The target is a Uma2 family endonuclease from Nocardioidaceae, or possibly one domain of it, and the binder is a 94-residue minibinder.

Target sequence: MSVVTTLPRRPLTVDDLDVMPDDGHRYELIDGTLIVSPGPELRHQTVQSELLRLLFGSCPADLFVLAAPTDTVLADDTVVQPDALVVRRSDLVGRKLTATPLLVVEILSPSTRLIDLNLKKARYQRAGVPSYWVVDPDPLRLTAWDLRDGSYVEVADVGRGDEWTAALPFAVTVRPGSFAD

Starting binder sequence: DDDFDPLDGLPAEELEPIRVDLDDGDDSIYVRSVRFPLPNGGTVYRYRLYYVRPGDDPDDLDPSNAIILVRPSDDPAAARRELREILEALAAAR

A model of the two together, with the target as the first chain:
């Protein structure tokens, strides 16, 4: 279904996403611009599944792990669907996540790579997300940033044969090679 | 199925394509842009952004690999500035 003929004459806001079709595409909003991304491929889903298993395995009782699609409202004009999130259980209210996540993870695809590494990173920083991870499925690599004094500082850049123990959102040892093996 | 064209059958104006070279590389971002008039008197822009590597033919890009941006805007100059800002942010690649 086409949504363009119903669009308002203004930059888009969170409520405008409610009319998007369920057609396998990912619909996100950044600064009032609709971003439409193709559905993920199998390797992306494999990495996502192993990442979720890792996070669930160490997740404290007062926190919760969420997967895409989860409409995450960072601002009235900026709504994202991260591949994985860690949130407080007390924030699980309503139809959309409106509290700031403790962790956001994006898993790269060729079409979204630059958006995840540049545009979304800046928006997660502005929203105050304490930790942001980007996972490249090929080659397997994880890069992580923690928010310090309002700016992201890189705290990890680890490949297939390496490991890293995150402090945020909770203590968890990440081995990128395990996401696809 | 990956070709998001919500205005099939409506008048559309294809705008001049844009190519933005990425730092240090032969890779680039190629943008195909269309402007659509809306029944409510407004205007919407649809951009297809392609990541292009050496050897890719810009005339034979797969639309299913594009990121699609859709933005209502009644001011063409503002729309061009907004797109440029997005492309500059993407081209700074970090």
């Amino acid at each position: 279904m086409s949504v363009v003929t119903t669009l308002p004459r203004r930059p888009l806001t969170v409520d405008d996403l409610d009319v998007m079709p369920d057609d396998g595409h990912r619909y996100e909003l950044i600064d009032g611009t609709l971003i439409v991304s193709p559905g993920p491929e199998l390797r992306h889903q494999t990495v996502q599944s192993e990442l979720l298993r890792l996070l669930f395995g160490s997740c404290p009782a007062d926190l919760f792990v969420l997967a895409a699609p989860t409409d995450t409202v960072l601002a009235d004009d900026t709504v994202v669907q991260p591949d994985a999130l860690v949130v407080r259980r007390s924030d699980l209210v309503g139809r959309k996540l409106t509290a700031t996540p403790l962790l956001v993870v994006e898993i790269l695809s060729p079409s979204t790579r630059l958006i995840d590494l540049n545009l979304k990173k800046a928006r997660y920083q502005r929203a105050g997300v304490p930790s942001y991870w980007v996972v490249d499925p090929d080659p397997l690599r994880l890069t992580a940033w923690d928010l310090r004094d309002g700016s992201y500082v890189e705290v990890a850049d680890v490949g297939r044969g390496d490991e890293w123990t995150a402090a945020l959102p909770f203590a968890v040892t990440v081995r990128p090679g395990s996401f696809a093996d | 199925d990956d070709d998001f064209d919500p205005l099939d059958g409506l008048p559309a104006e294809e705008l001049e394509p844009i190519r933005v070279d990425l730092d240090d590389g032969d890779d680039s971002i190629y943008v195909r842009s269309v402007r659509f008039p809306l029944p409510n008197g407004g205007t919407v822009y649809r951009y297809r952004l392609y990541y292009v590597r050496p050897g890719d033919d810009p005339d034979d890009l797969d639309p299913s690999n594009a990121i699609i941006l859709v933005r209502p805007s009644d001011d063409p100059a503002a729309a061009r500035r907004e797109l440029r800002e997005i492309l500059e942010a993407l081209a700074a690649a970090r």

The site centers on an exposed strand of the target, T33 to S37, which pairs with the binder's fourth strand. It is flanked by the target's N-terminal stretch, including V4, L7 and R9, and by a helix carrying L114, I115 and N118. All structures and effects here are computed, and none has experimental confirmation. Each design modifies the running best, which at first is the starting binder.

## Design 1

According to the structural model, L38→M/L90→K decreases binding to the target. Binder M38 rests against target V4, as the leucine did. Binder L90, on the helix, lay against target L114 and I115 and made a backbone hydrogen bond to N118, whereas lysine makes no lasting contact. Placing a charge at this hydrophobic patch is the likelier cost.

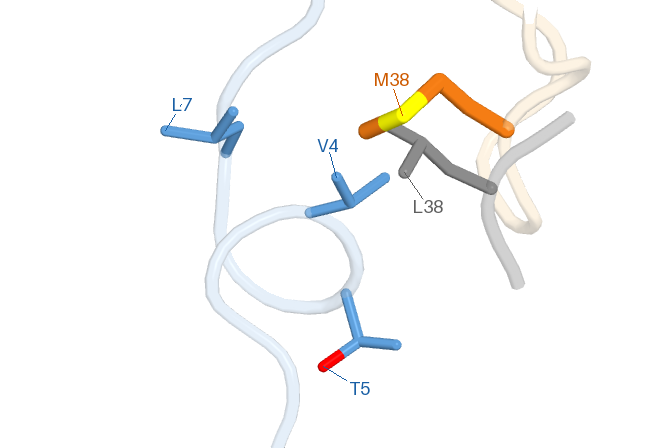
L38→M near target V4, T5 and L7, with the old side chain in gray, the new one in orange and target residues in blue. The close-ups each come from a single predicted structure, whose polar contacts are dashed; the text goes by what most predictions agree on, which may be fewer bonds.

## Design 2

Binding-wise, the G42→N/A66→G/I68→T variant is predicted to be severely impaired. Binder N42 adds hydrogen bonds to target L7 and R9, but neighboring N40 stops resting against R9. Binder T68 keeps the backbone pairing with target V36 without the side-chain packing, and position 66 remains marginal. Added glycine flexibility could hurt, but the contacts single out no cause.

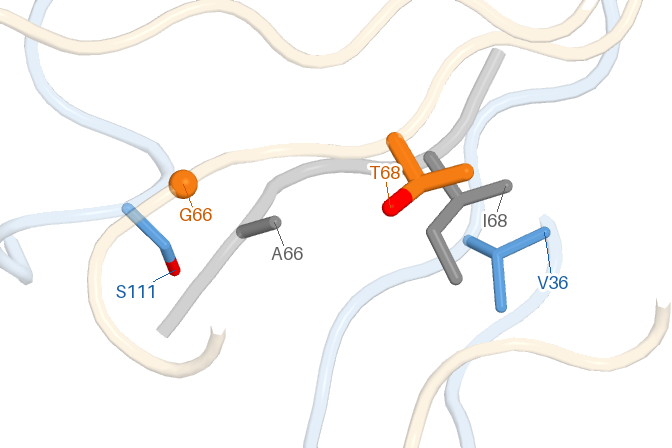
I68→T and A66→G, with target V36 and S111.

## Design 3

The binder bearing P39→I/I68→L/V70→D is expected to engage the target far less tightly than the running best does. The model cannot place it reliably, so its contacts are unknown. Binder P39 only grazed the target, while I68 and V70 paired with target V36 and L34. Aspartate at 70 is a natural suspect, since it is a poor strand former and would put a charge against leucine.

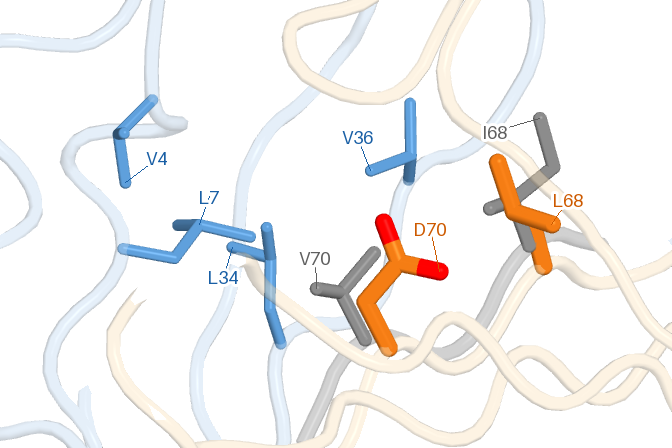
V70→D and I68→L, with target V4, L7, L34 and V36.

## Design 4

The binder bearing L22→V/L69→I is predicted to stick to the target much worse than the running best. The shorter V22, in a binder loop, hardly reaches target L114. Binder L69 fitted against target T33 and I35, which isoleucine only brushes. Both substitutions stay hydrophobic but branch closer to the backbone, suggesting that reach and shape matter here.

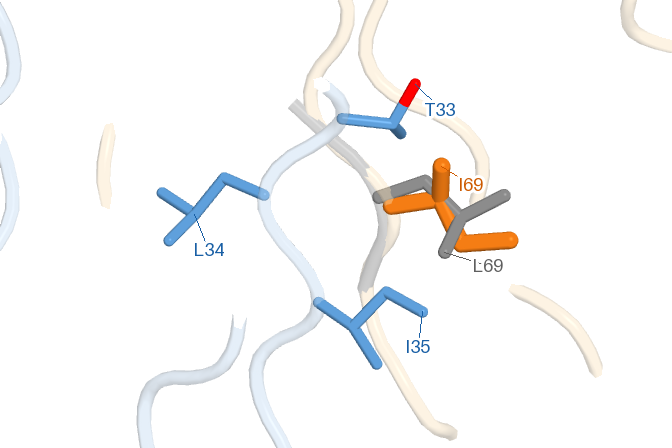
L69→I beside target T33, L34 and I35.

## Design 5

According to the structural model, R71→K/L90→N sharply decreases binding. Binder R71, on the pairing strand, lay against target P11 and hydrogen-bonded to T33 and the D31 backbone. Lysine keeps the charge but loses these interactions, perhaps because it lacks arginine's broad array of hydrogen-bond donors. Binder N90 still touches target L114 but gives up I115 and the hydrogen bond to N118.

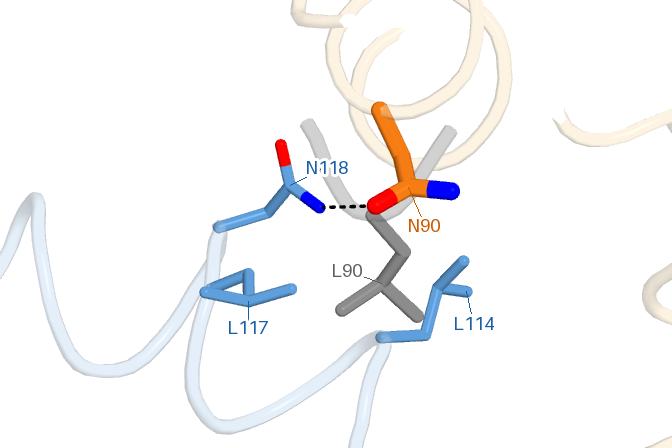
L90→N, with the old binder laid onto the new pose and target L114, L117 and N118 drawn.

## Design 6

Binding-wise, the V70→F/R71→D/A93→R variant is heavily impaired in the prediction, and no trustworthy arrangement of the complex emerges. Binder A93 was peripheral, just reaching target N118. The other substitutions alter the pairing strand, adding bulk opposite target L34 and replacing R71 with a short acid near target D31. Either could plausibly unseat the strand.

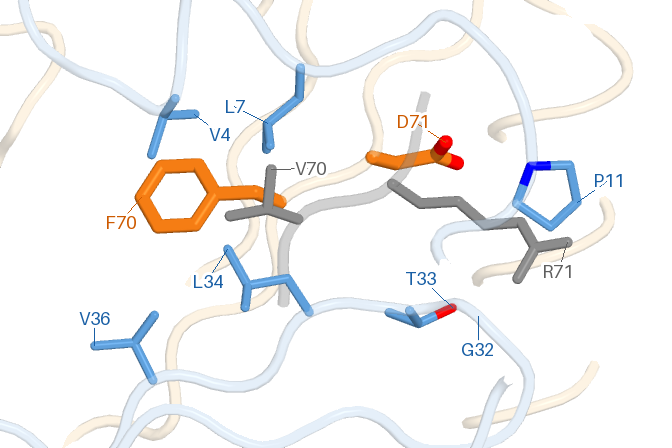
V70→F and R71→D, with target V4, L7, P11, G32, T33, L34 and V36.

## Design 7

The binder bearing I68→F/V70→F is modelled as engaging the target far less tightly than the running best does. Both positions keep their backbone hydrogen bonds. Binder F68 loses side-chain contact with target V36, while F70 spreads from target L34 to V4 and V36. Touching more residues need not mean fitting better, and the rings may be too bulky for this part of the sheet.

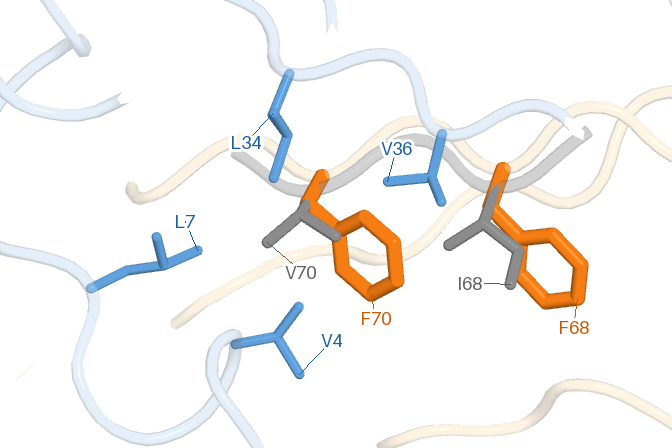
V70→F and I68→F, with target V4, L7, L34 and V36.

## Design 8

The binder bearing F4→K/V70→D is expected to stick far worse than the running best, and the model settles on no dependable placement. Binder F4, in the N-terminal loop, covered target V36, and V70 covered target L34, so both substitutions trade a hydrophobic contact for a charge. V70→D has now twice accompanied an unresolved complex, which strengthens the suspicion without isolating it.

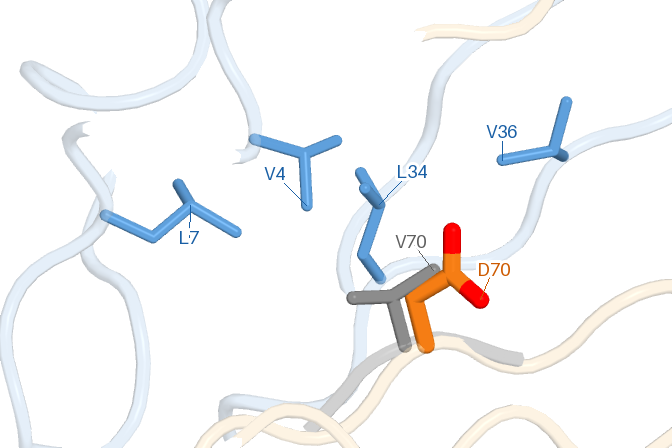
V70→D, with target V4, L7, L34 and V36.

## Design 9

According to the structural model, N40→R/R94→E decreases binding. Binder N40, in a loop, hydrogen-bonded to the backbone of target L7 and leaned on R9. Arginine scarcely contacts that target arginine, possibly because like charges repel. The binder's terminal residue has only glancing contact with target N118 before and after, so the contacts say little about its share.

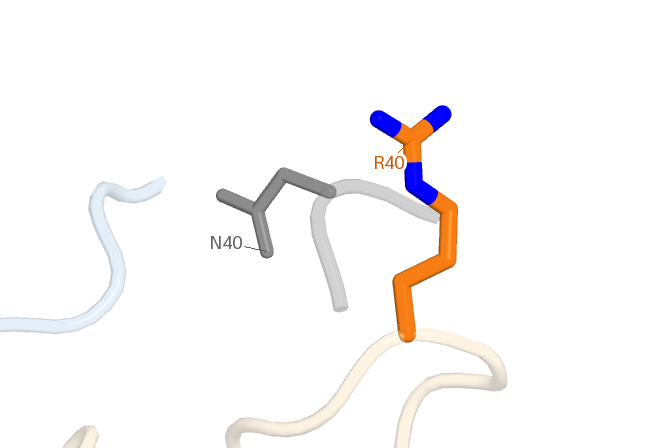
N40→R, with the old binder laid onto the new pose and no target residue close enough to draw.

## Design 10

Binding-wise, the I68→F/A79→V variant is predicted to be greatly impaired, with no credible docking position. Binder A79 sits in the helix without a steady target contact, so valine there might disturb the binder's own fold. Phenylalanine at 68 may again fit poorly opposite target V36, though the two effects cannot be separated.

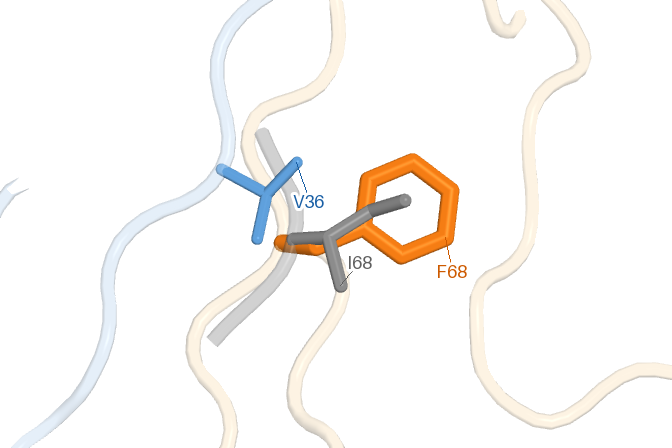
I68→F beside target V36.

## Design 11

The binder bearing Y51→I/A89→I is predicted to engage the target more tightly than the running best does. Position 51, on the binder's third strand, contacts target L114 with either side chain. On the binder's helix, A89 only skimmed target N118, whereas I89 nestles against N118 and L119 and makes a backbone hydrogen bond to N118. Fuller packing between the helices is a plausible explanation. Both substitutions are carried forward in the new running best.

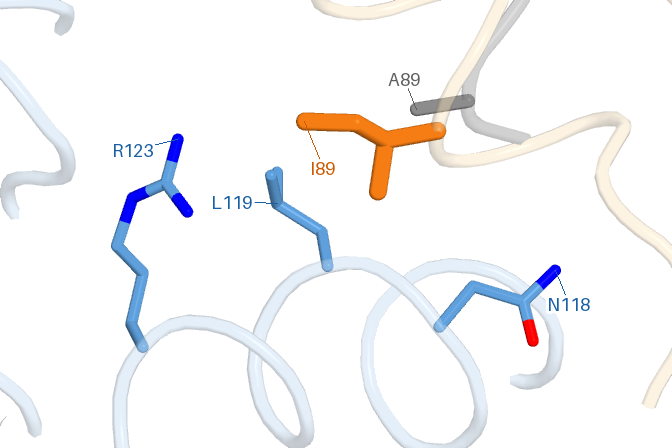
A89→I, with target N118, L119 and R123.

## Design 12

The binder bearing N65→K/I68→V/R71→V is modelled as sticking much worse than the running best. Binder position 65 stays marginal, and V68 pairs with target V36 through its backbone alone. Binder V71 touches target T33, but its side chain cannot replace arginine's hydrogen bonds to D31 and T33, a likely cost. Farther away, binder I89 and A92 lose their backbone bonds to target N118.

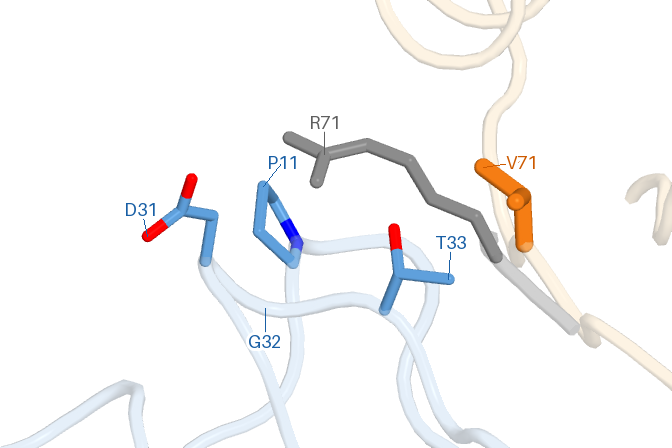
R71→V, with target P11, D31, G32 and T33.

## Design 13

According to the structural model, L22→F/I89→L/R94→E decreases binding. Binder F22 still meets target L114, but L89 shifts toward target L119 and A122 and lets go of N118. In the running best, binder R94 hydrogen-bonds to target T143 and forms a salt bridge with D157. Glutamate does neither, as expected of an acid facing another acid. Either loss could explain the decline.

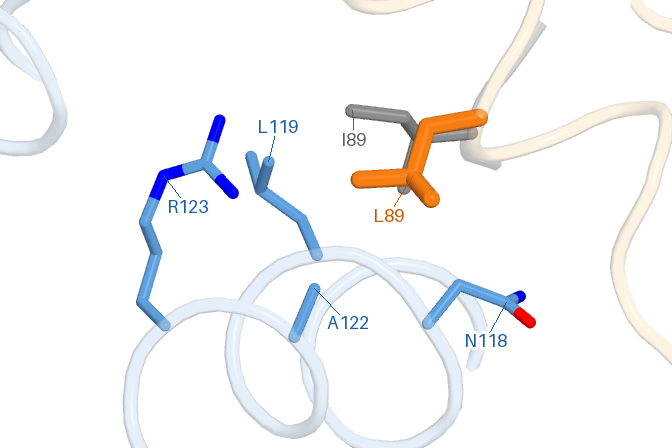
I89→L, with target N118, L119, A122 and R123.

## Design 14

Binding-wise, the I67→V/P72→V/E82→R variant is predicted to be improved. Binder V67 keeps target T112 and I115 while releasing S37 and S111, and R82 gives up the glutamate's hydrogen bond to target T33. Binder P72 contacted target L12, whereas V72 also reaches R9 and R10, and nearby binder D74 gains backbone pairing with target R9. Valine suits a strand better than proline and may settle this end, although its effect is not isolated. All three substitutions join the running best.

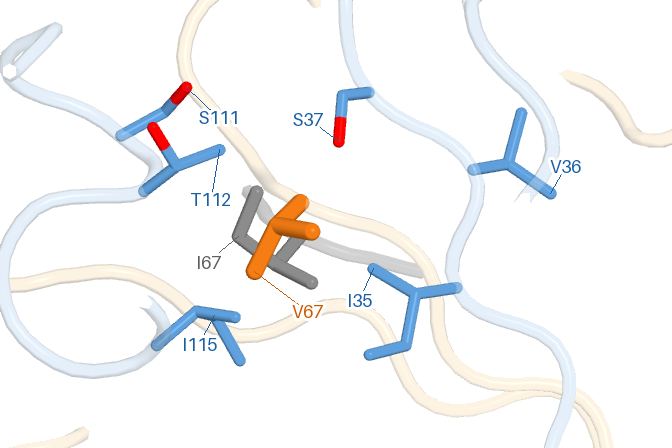
I67→V, with target I35, V36, S37, S111, T112 and I115.

## Design 15

The binder bearing I51→Y/A66→N/I68→D is expected to engage the target about as tightly as the running best does. The restored binder Y51 contacts target L114, and N66 remains peripheral. Binder D68 loses side-chain packing with target V36 but keeps the backbone pairing. That packing therefore seems dispensable here, so its loss alone is a weak explanation for earlier declines. The running best stays as it is.

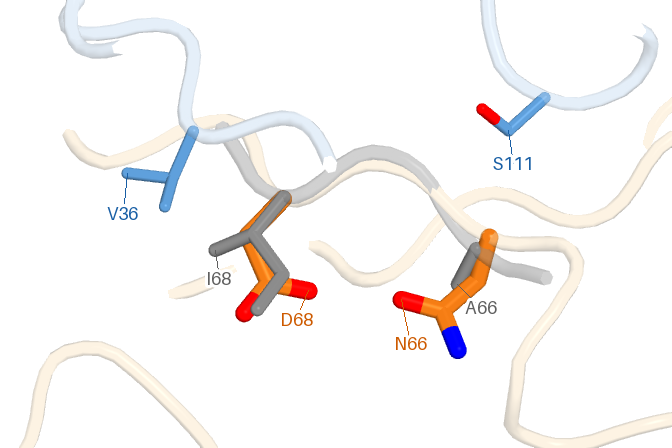
I68→D and A66→N, with target V36 and S111.

## Design 16

The binder bearing D1→S/N40→E/I51→E is predicted to stick about as well as the running best. Binder position 1 loses only a faint contact with target H25. Binder E40 keeps a backbone hydrogen bond to target R9 but drops the bond to L7 and the packing against R9. Binder E51 retains target L114 and adds a salt bridge with R113. Gains and losses may cancel, and none of these substitutions is kept.

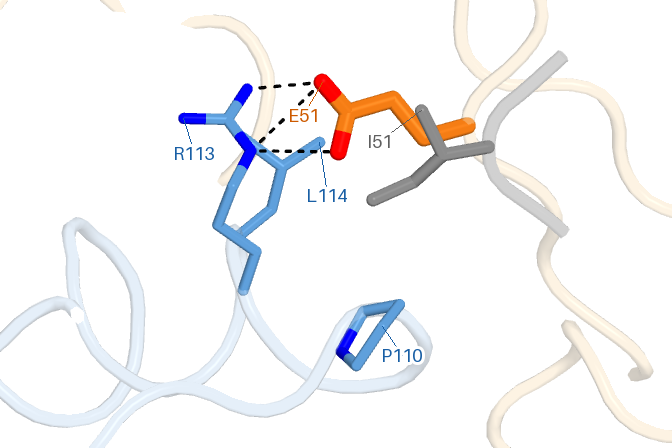
I51→E, with target P110, R113 and L114.

## Design 17

According to the structural model, I68→L/V72→A/D75→N decreases binding. Binder L68 preserves both pairing and packing with target V36, and position 75 has no steady contact either way. The clearest change is at binder position 72, where alanine only brushes the target loop that valine filled at R9, R10 and L12. It is probably too small for the space.

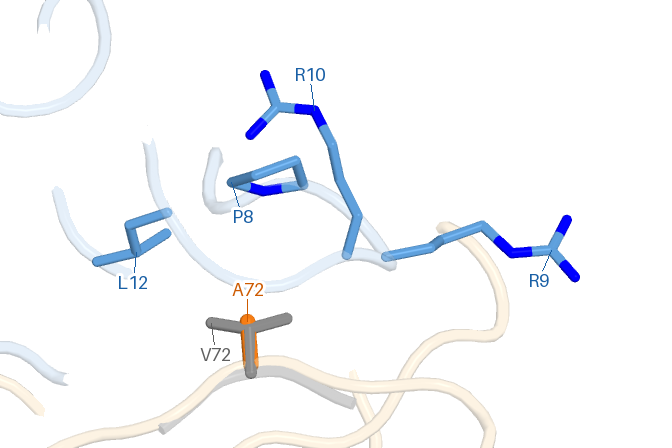
V72→A, with target P8, R9, R10 and L12.

## What the target wants

The best overall is design 14, which carries Y51→I/I67→V/P72→V/E82→R/A89→I. It is predicted to bind far better than the starting binder, and its interface is modelled with confidence.

Final binder sequence: DDDFDPLDGLPAEELEPIRVDLDDGDDSIYVRSVRFPLPNGGTVYRYRLYIVRPGDDPDDLDPSNAVILVRVSDDPAAARRRLREILEILAAAR

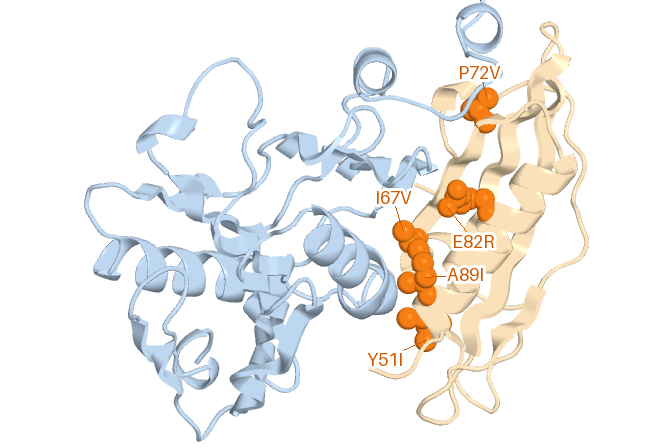
The final complex, with the target in pale blue, the binder in pale orange and side chains that differ from the start as orange spheres.

The predictions favor a binder strand that pairs with target L34 and V36. Along it, they favor leucine at binder position 69 against target I35, compact valine at 70 against L34, arginine at 71 for hydrogen bonds to D31 and T33, and valine at 72 against the R9 to L12 loop. Binder N40 and D74 also hold target R9.

At the target's helix, the predictions favor aliphatic side chains, with binder L22 and L90 against L114, V67 against I115, and I89 against N118 and L119. Binder R94 complements target E154 and D157. Position 51 appears permissive, accepting tyrosine, isoleucine or glutamate, and position 68 can accept aspartate.

The predictions disfavor aromatic rings at binder positions 68 and 70, an acid at 70 or 94, replacement of R71, arginine at 40, alanine at 72 and polar residues at 90. Because every design combines substitutions, these preferences are inferences, firmest where several designs agree.